The binder covered a largely acidic surface on a DUF4178 domain-containing protein from an unclassified Variovorax. Helices, strands and loops of the target all contributed to this patch, with aromatic and aliphatic side chains lying among its aspartates and glutamates. The binder was a 66-residue minibinder with three helices. All structures and binding effects described here were predicted by computation, and none was measured in an experiment.

Target sequence: MAKTYFLRFLLAGQEDDLICEVRKPESDRLEKILEGEYWANRRFWFDTIDGRSVLVNLKHLQGVRFLWNAAPRAPDSRIDPEEPMKIVLVGNKVISEPPPEDAKDLYTLFWELELGNDEVVTFMDVDGELFSLVPDQIVYLSAPKEVVDEGRREADEEDGGLEA

Starting binder sequence: SEKELMIEAHRLFLQALRIMVKLGADSGEISALRAEYRYYNNRGMFEELIEILQEKIAELKEEARQ

Structure prediction before any mutation:
């Protein structure tokens, strides 16, 4: 009997919890991160069953529930590939925009944030405008997995086949 | 146009950053690249930035082949 795993994130300043269905290895990986020192300095990048890539800034984590069910109770739902990317900021501000035309920009945003640097990052939006993001002000980032994966493949090819 | 140069400089910066990290650059080297990018970008010196980044990428790709 297959188990269904969920992560329910309690995040500072957010009215609603972030609830994501995940594969067991992602749940296990977060549990291991939280057992380590300085886990609050980490940013947790994972994929959801419904086809999102999500990055949670653990600095804002108030708690997480590791949940599971013995069997699926709801029909599978898949995120529309045209679903907007979301950047959720401290203070409940949400930036919701179509993914950038160049998928490498979206992938690199996730990748750069996961590096754990505290320096301002720049992001090229769908309109070709640069804007600066303060990583400590980001609570979580969400985007269609298909676009992030496309960006990774294109970046790897551009960089001479060197995989991140 | 100036916008096109800004977009190209940003693309090159991200490429250099990705390659540097893949090759094992430490946090100091990464911070130095970001600071250099911001310095030129904030002053609108995009042609100079592009040239610097193109040279950096060429050096990094050569290093990767060794």
């Amino acid at each position: 009997m297959a188990k269904t795993y969920f992560l329910r994130f309690l995040l500072a300043g957010q009215e609603d919890d972030l609830i994501c269905e995940v594969r067991k290895p992602e749940s296990d990986r977060l549990e291991k991160i939280l057992e380590g020192e300085y886990w609050a300095n980490r940013r947790f990048w994972f994929d959801t069953i419904d086809g999102r890539s999500v990055l949670v800034n653990l600095k804002h984590l108030q708690g997480v529930r590791f949940l599971w069910n013995a069997a699926p109770r709801a029909p599978d739902s898949r995120i529309d590939p045209e679903e907007p990317m979301k950047i959720v900021l401290v203070g409940n501000k949400v930036i919701s925009e179509p993914p950038p035309e160049d998928a490498k920009d979206l992938y690199t945003l996730f990748w750069e944030l996961e590096l754990g640097n505290d320096e301002v990052v720049t992001f090229m939006d769908v309109d070709g405008e640069l804007f600066s993001l303060v990583p400590d002000q980001i609570v979580y980032l969400s985007a269609p997995k298909e676009v992030v994966d496309e960006g990774r493949r294109e970046a790897d090819e551009e960089d001479g086949g060197l995989e991140a | 146009s100036e916008k096109e140069l800004m977009i190209e400089a940003h693309r090159l910066f991200l490429q250099a950053l990705r390659i540097m990290v893949k090759l094992g650059a430490d946090s100091g080297e990464i911070s130095a690249l970001r600071a250099e990018y911001r310095y030129y970008n904030n002053r609108g010196m995009f042609e100079e930035l592009i040239e610097i980044l193109q040279e950096k990428i060429a050096e990094l790709k050569e290093e990767a082949r060794q």

Residues numbered above 100 belong to the target, and lower numbers belong to the binder unless stated otherwise. In the starting design, helix 1 supplied most of the interface. M6, I7 and H10 lay on the target's strands, L14, L17 and V21 faced the helix bearing T108 and W111, and R18 reached E158 and D159. Helix 2 offered R34 and R38 to the acidic side chain of E119, while helix 3 met the target's C-terminal region. This design was the first lead, and each variant was built on and compared with the current lead.

The variant L14→I + A64→G scored about level with the starting design. In helix 1, isoleucine rested on T108 as leucine had, while glycine in helix 3 gave up the alanine's contact with L162. Q15 gained a hydrogen bond to D159, and H10 lost its packing against M124 and L130. These shifts may have offset one another, and neither replacement was kept.

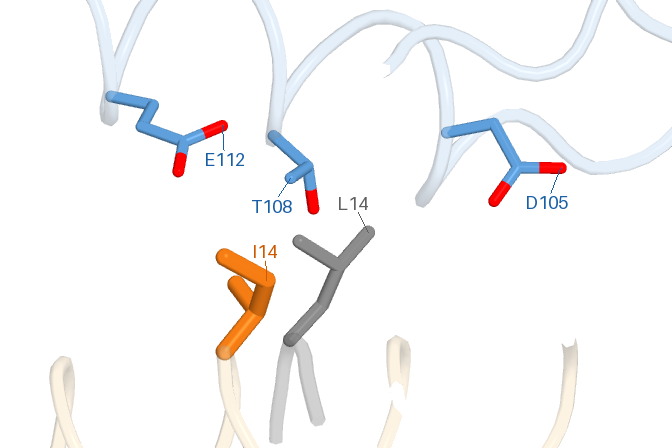
L14→I beside target D105, T108 and E112, with the old side chain in gray, the new one in orange and target residues in blue. Throughout, dashed lines are the polar contacts of just the one model drawn; the discussion ignores those that don't recur across predictions.

With R18→V, predicted affinity fell sharply, and the variant was dropped. The helix 1 arginine had hydrogen-bonded to T108, lain against W111 and A155, and formed salt bridges with E158 and D159. The valine variant could not be placed reliably on the target. A short, uncharged side chain presumably could not stand in for one that combined a long packing surface with a positive tip.

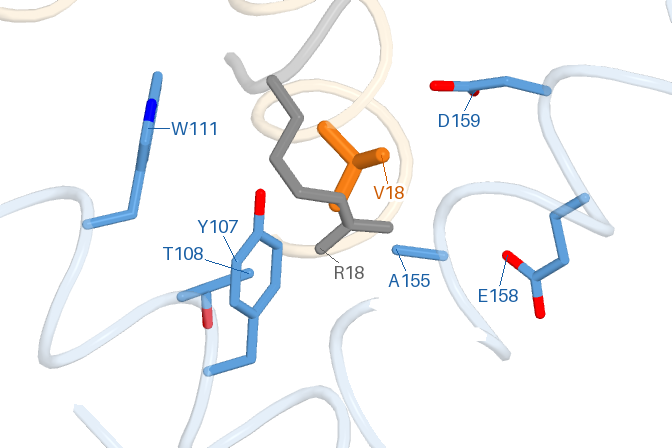
R18→V with target Y107, T108, W111, A155, E158 and D159.

K3→N + L17→A, both in helix 1, left predicted affinity essentially unchanged. Position 3 traded its salt bridge with E129 for packing against L130, and the smaller alanine still touched W111 but no longer reached E112. H10 and L14 both picked up contacts with E112, which may have made up the difference. The starting design remained the lead.

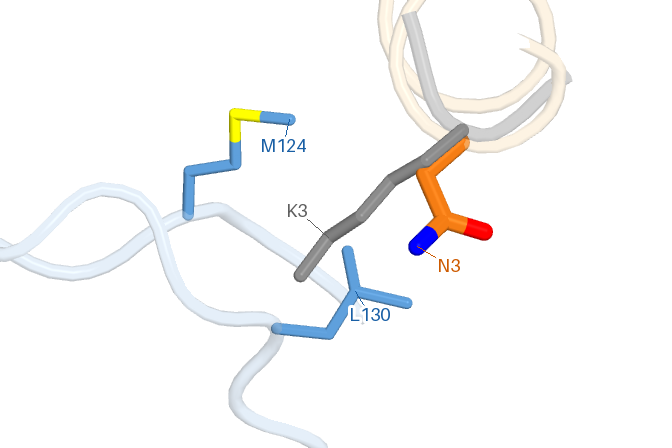
K3→N near target M124 and L130, with the old binder laid onto the new pose.

The variant K3→F + R18→Y scored far below the current lead and was discarded. It removed the positive charges in helix 1 that had paired with E129, E158 and D159, and no dependable binding geometry emerged in which to read new contacts. The earlier valine result made the loss of R18 the likelier cause, although phenylalanine at position 3 could have contributed.

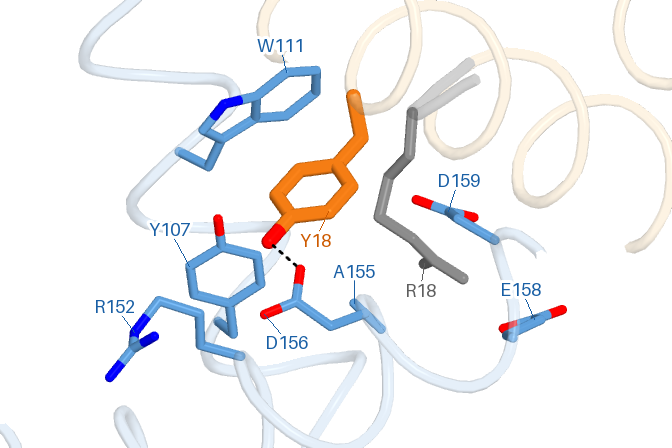
R18→Y among target Y107, W111, R152, A155, D156, E158 and D159.

The modelled interface improved with E8→Q + L14→H. Position 8 in helix 1 had no lasting contact with the target before or after. Histidine at 14 kept the leucine's packing on T108 and added a hydrogen bond to E112, so a polar ring plausibly suited this spot beside a carboxylate. Removing a negative charge at 8 might also have helped against an acidic target, and the pair did not separate these effects. Elsewhere, H10 gained contact with F123, and R34 shifted its packing from E119 to D118. Both replacements were carried forward.

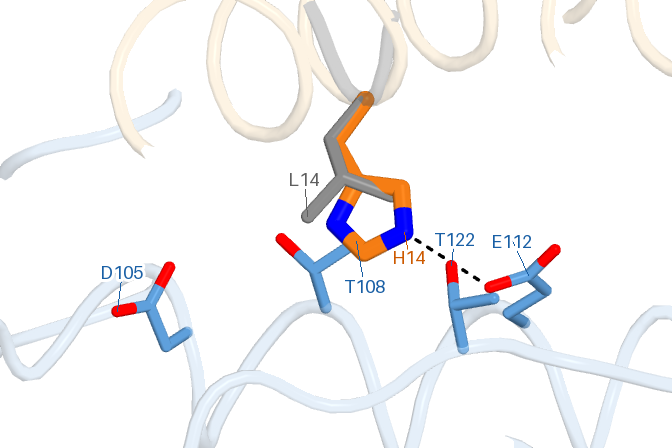
L14→H with target D105, T108, E112 and T122.

Predicted affinity fell steeply for R11→I + R34→F, and neither was kept. In the current lead, R11 in helix 1 formed salt bridges with D102 and D105, whereas isoleucine found no stable partner. In helix 2, R34 had paired with E112 and D118 and hydrogen-bonded to N117, while phenylalanine only lay against E112 and E119. Replacing charged groups with hydrocarbon at these acidic spots probably explained the fall, though the share of each was unclear.

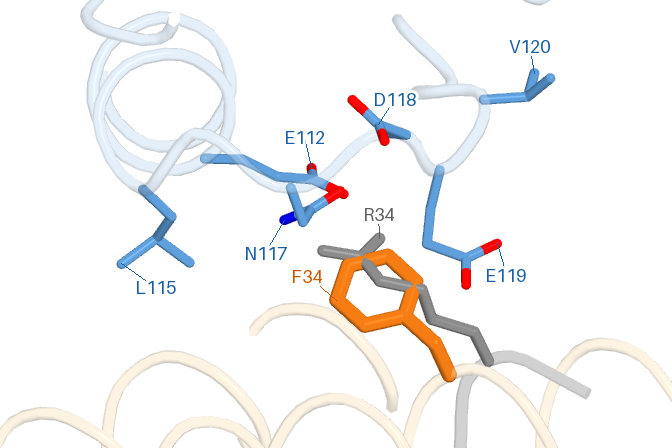
R34→F with target E112, L115, N117, D118, E119 and V120.

Y39→F made no appreciable difference to the modelled interface. This helix 2 position did not engage the target with or without its hydroxyl. K22 lost its salt bridges to D156 and D159, and R18 gained packing on D159, without an evident net effect. Tyrosine stayed in the lead.

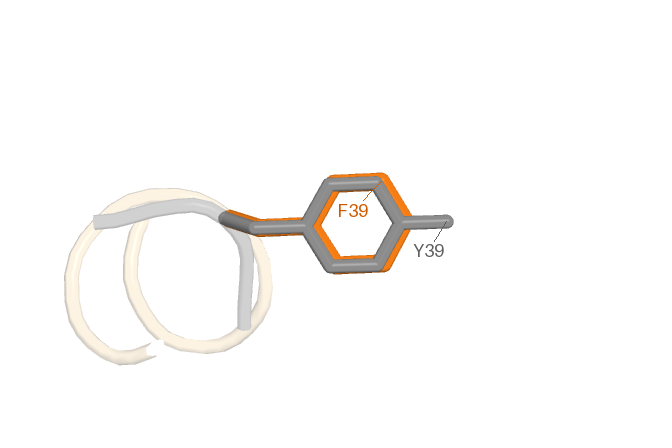
Y39→F, with no target residue close enough to be drawn.

The variant K22→R + R34→Y scored above the current lead and replaced it. Arginine at 22 in helix 1 only grazed D159 and L162, where lysine had formed salt bridges and lain along the target's tail. Tyrosine at 34 gave up the arginine's salt bridges but hydrogen-bonded to E112 and packed against E112 and E119. Its helix 2 neighbours also engaged E119, S31 through a hydrogen bond and R38 through a salt bridge. The contacts suggested that helix 2 had become better seated, although this variant isolated neither replacement.

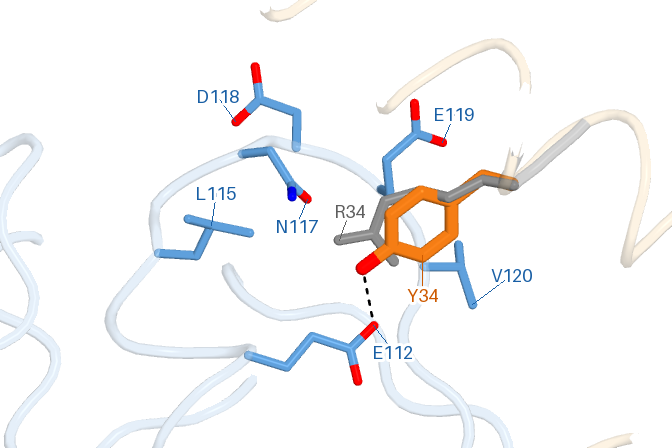
R34→Y with target E112, L115, N117, D118, E119 and V120.

With Y34→R + R38→Y, the modelled interface deteriorated. Exchanging these helix 2 residues restored the salt bridges from position 34 to E112 and D118, and the new tyrosine at 38 bonded to the backbone of V120 and touched T122. However, E119 lost its contacts with positions 31, 34 and 38, which may have outweighed those gains. The lead kept Y34 and R38.

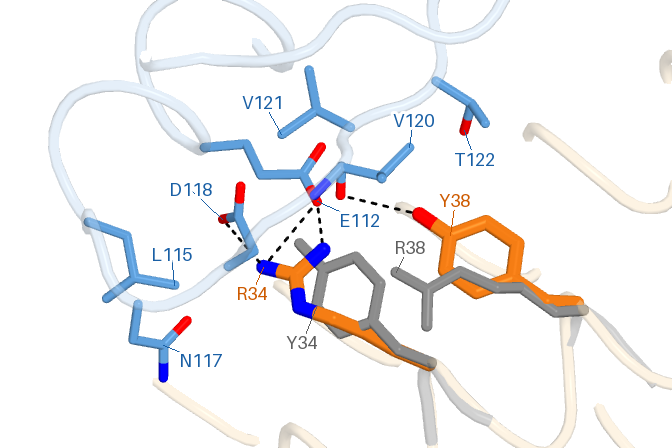
Y34→R + R38→Y with target E112, N117, D118, V120 and T122.

L17→E + R18→E scored far below the current lead and was set aside. In helix 1, L17 had rested on W111 and E112, with R18 paired to E158 and D159. The binder now adopted a different pose, in which its E17 formed salt bridges with the target's R29 and R42 and its E18 had no consistent partner. Repulsion between the new glutamates and the acidic site probably disfavored the original placement.

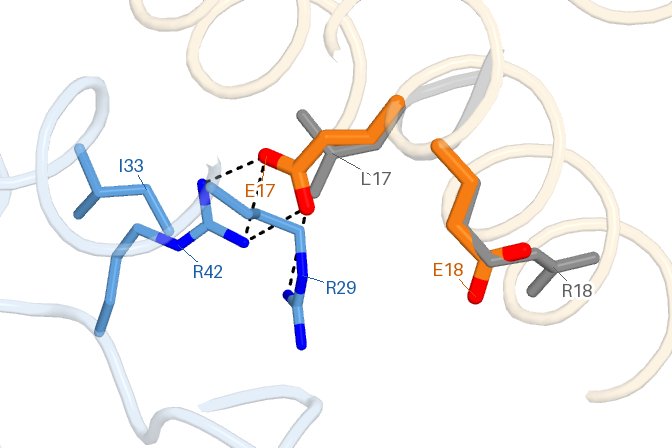
L17→E + R18→E with the target's R29, I33 and R42, the old binder laid onto the new pose.

Predicted affinity rose with H10→W. The helix 1 histidine had hydrogen-bonded to the side chain and backbone of T122 while packing against T122, F123, M124 and L130. Tryptophan lost those hydrogen bonds, retained the packing and extended it to D105. Because the replacement was made alone, the gain could be assigned to it, and it suggested that a broad ring over these mostly nonpolar strand residues was worth more than the bonds to T122. W10 joined the lead.

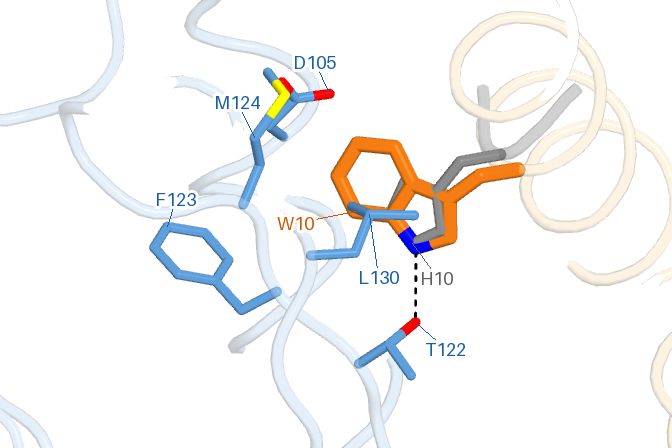
H10→W with target D105, T122, F123, M124 and L130.

The modelled interface deteriorated greatly with Q15→L + R18→L, both in helix 1, and the lead stood. Leucine at 15 still touched E158 but could not make the glutamine's hydrogen bond to its backbone. Leucine at 18 held on to W111 alone, losing the bond to T108 and the salt bridges to E158 and D159. Nonpolar packing seemed insufficient here, and a new hydrogen bond from R22 to Y107 did not compensate.

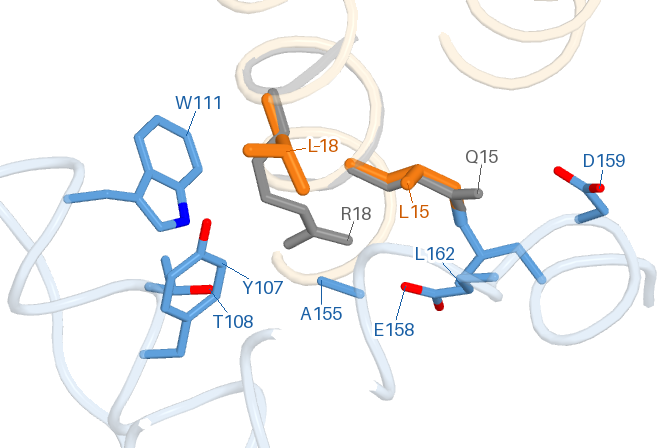
Q15→L + R18→L with target Y107, T108, W111, E158 and D159.

For Q8→E + W10→M, predicted affinity fell, and neither replacement was retained. Position 8 again stayed clear of the target. Methionine at 10 reached T122 and L130 but not D105, F123 or M124, consistent with a slim, flexible chain covering less of the strands than the indole had. A cost from the restored negative charge at 8 could not be excluded.

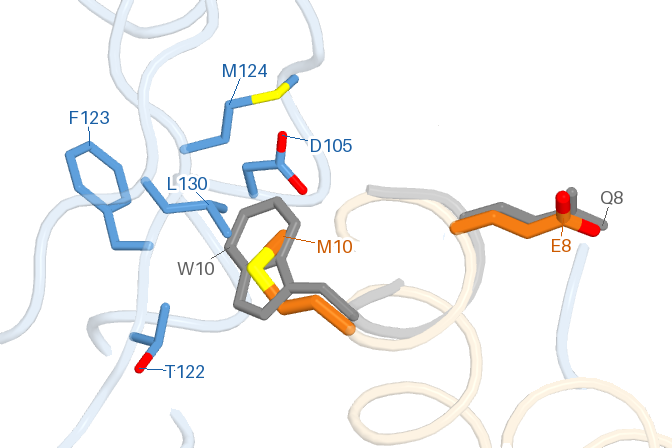
Q8→E + W10→M with target D105, T122, F123, M124 and L130.

The variant I7→T + K61→Y scored below the current lead and was not kept. Threonine in helix 1 still touched M124, as isoleucine had. In helix 3, tyrosine stayed against D159 and moved the backbone hydrogen bond from E158 to D159. Such similar contacts did not explain the result, although less nonpolar surface at 7 or the missing positive charge at 61 might have mattered.

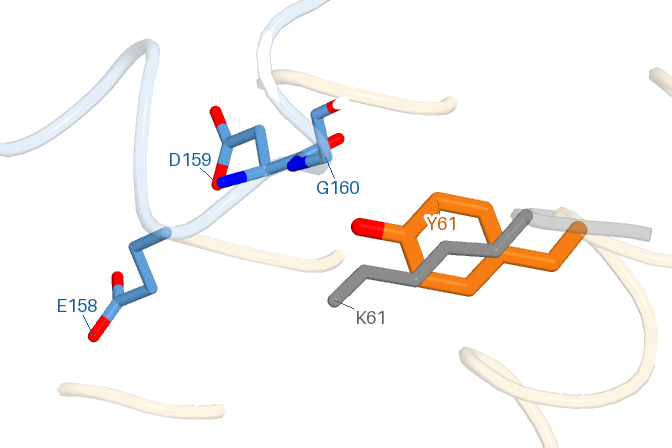
K61→Y with target E158, D159 and G160.

Y34→Q + A64→V brought a large fall in predicted affinity and was dropped. Glutamine in helix 2 bonded to D118, leaving behind the tyrosine's hydrogen bond to E112 and its packing on E119. L17 also lost contact with E112, and R22 lost a salt bridge to D156. In helix 3, alanine had only brushed L162 and valine made no lasting contact, so position 34 appeared the more likely source of the loss.

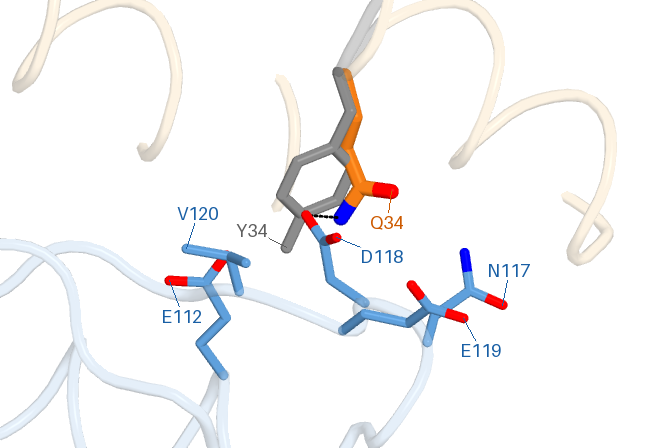
Y34→Q with target E112, N117, D118, E119 and V120.

The modelled interface deteriorated with I30→L + Y34→R in helix 2, leaving the lead as it was. Position 30 remained marginal, skimming L115 instead of N117. Arginine at 34 formed a salt bridge with E112 and touched N117 but did not cover E119, and R18 lost its hydrogen bond to T108. As in the earlier exchange with position 38, charge pairing did not appear to replace what tyrosine offered, though both comparisons included another replacement.

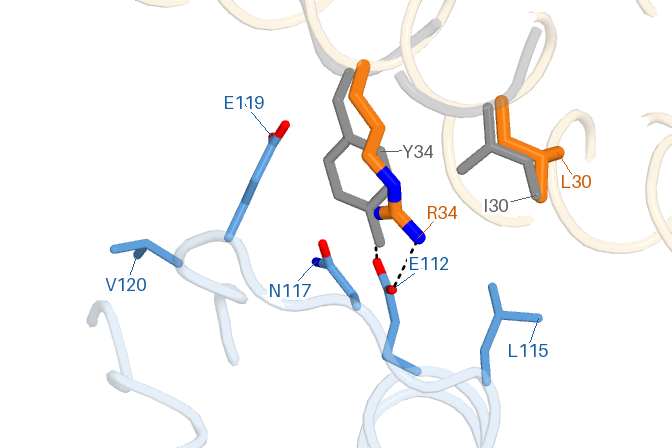
I30→L + Y34→R with target E112, L115, N117, E119 and V120.

Predicted affinity held about steady with I30→T. The isoleucine's faint contact with N117 disappeared, as did the packing of K3 against G128. This edge position in helix 2 seemed to contribute little and tolerated a smaller, polar side chain. The lead retained isoleucine.

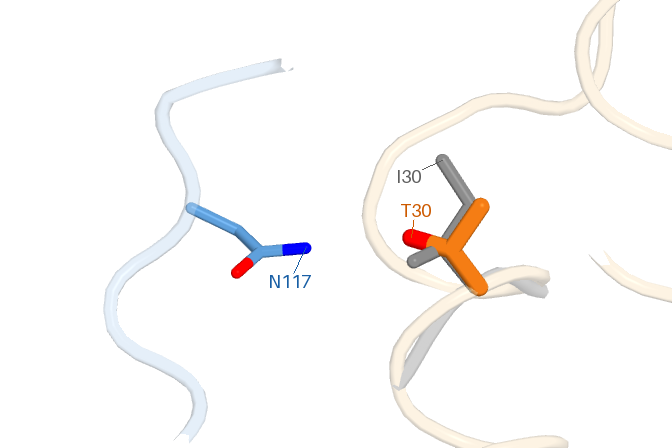
I30→T beside target N117.

K3→M + K61→E scored below the current lead and was not carried forward. K3 in helix 1 had formed a salt bridge with E129 and a hydrogen bond to the backbone of G128, whereas methionine merely grazed G128. Glutamate in helix 3 lost the lysine's bond to the E158 backbone and hardly met D159. Since an earlier variant had tolerated losing K3, the charge reversal beside these acidic residues was a plausible main cause.

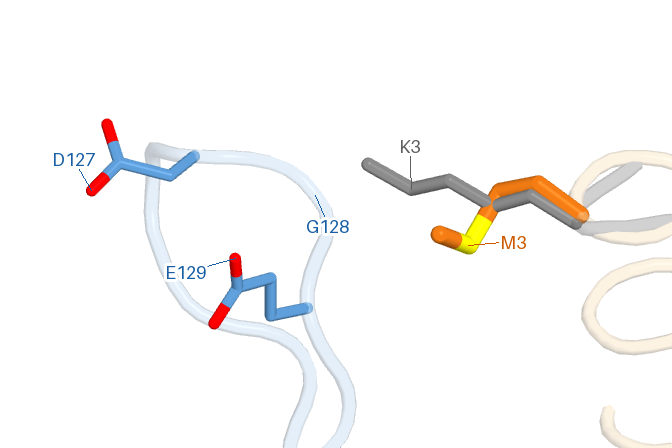
K3→M with target D127, G128 and E129.

With Y34→I, the modelled interface deteriorated severely, and tyrosine was retained. The short, branched side chain in helix 2 made only glancing contact with N117, losing the hydrogen bond to E112 and the packing on E119. The effect extended to helix 1, where L17 no longer touched E112 and R18 no longer bonded to T108. This single replacement showed that position 34 mattered in its own right, perhaps by helping to seat both helices.

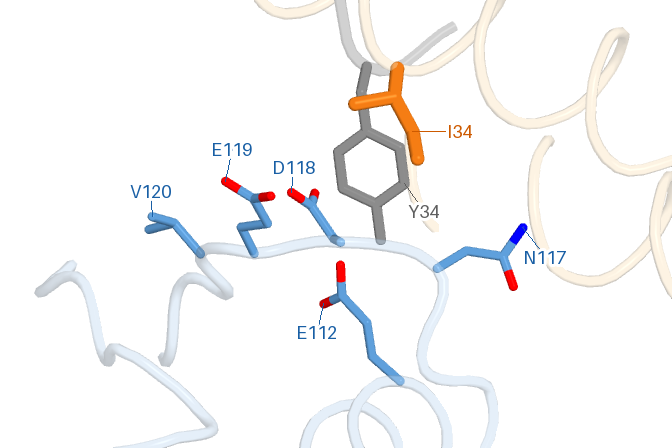
Y34→I with target E112, N117, D118, E119 and V120.

The best design overall carried E8→Q + H10→W + L14→H + K22→R + R34→Y. It scored far above the starting design, and its interface was predicted with confidence.

Final binder sequence: SEKELMIQAWRLFHQALRIMVRLGADSGEISALYAEYRYYNNRGMFEELIEILQEKIAELKEEARQ

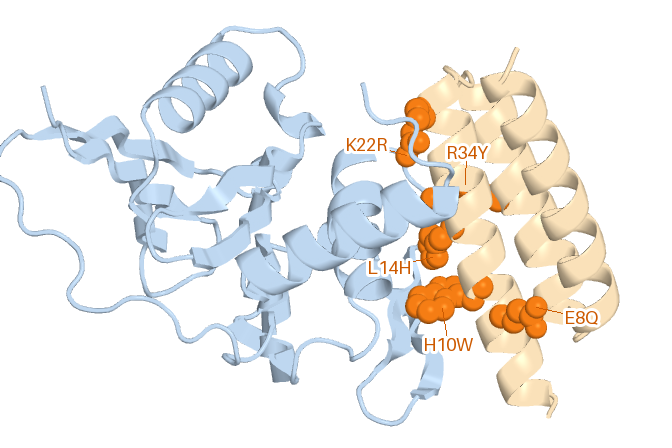
The whole final complex, with the target in pale blue, the binder in pale orange and side chains that differ from the start as orange spheres.

The predictions favored a binder that laid helix 1 across the target's nonpolar residues and met the surrounding carboxylates with positive charges or hydrogen-bond donors. Position 18 called for arginine, which packed on W111 while reaching T108, E158 and D159, and every variant that replaced it scored far below its lead. Position 10 did best with the broad ring of tryptophan over T122, F123, M124 and L130. At position 34 in helix 2, the favored designs had tyrosine, bonding to E112 and covering E119. Designs with arginine there, which also made a polar contact with E112, came next, while those with phenylalanine, glutamine or isoleucine lacked that contact and fell much further in predicted affinity.

Support for the other positions came from paired replacements and was less certain. The predictions leaned toward histidine at 14 beside E112, a hydrogen-bond donor at 15 for the E158 backbone, and positive side chains at 11, 38 and 61, whereas positions 30 and 39 tolerated the single changes tried. They argued against placing glutamate opposite the acidic stretch around E158 and D159, shrinking the aromatic side chains at 10 and 34, and substituting plain hydrocarbon where a charged or polar group met one of the target's carboxylates.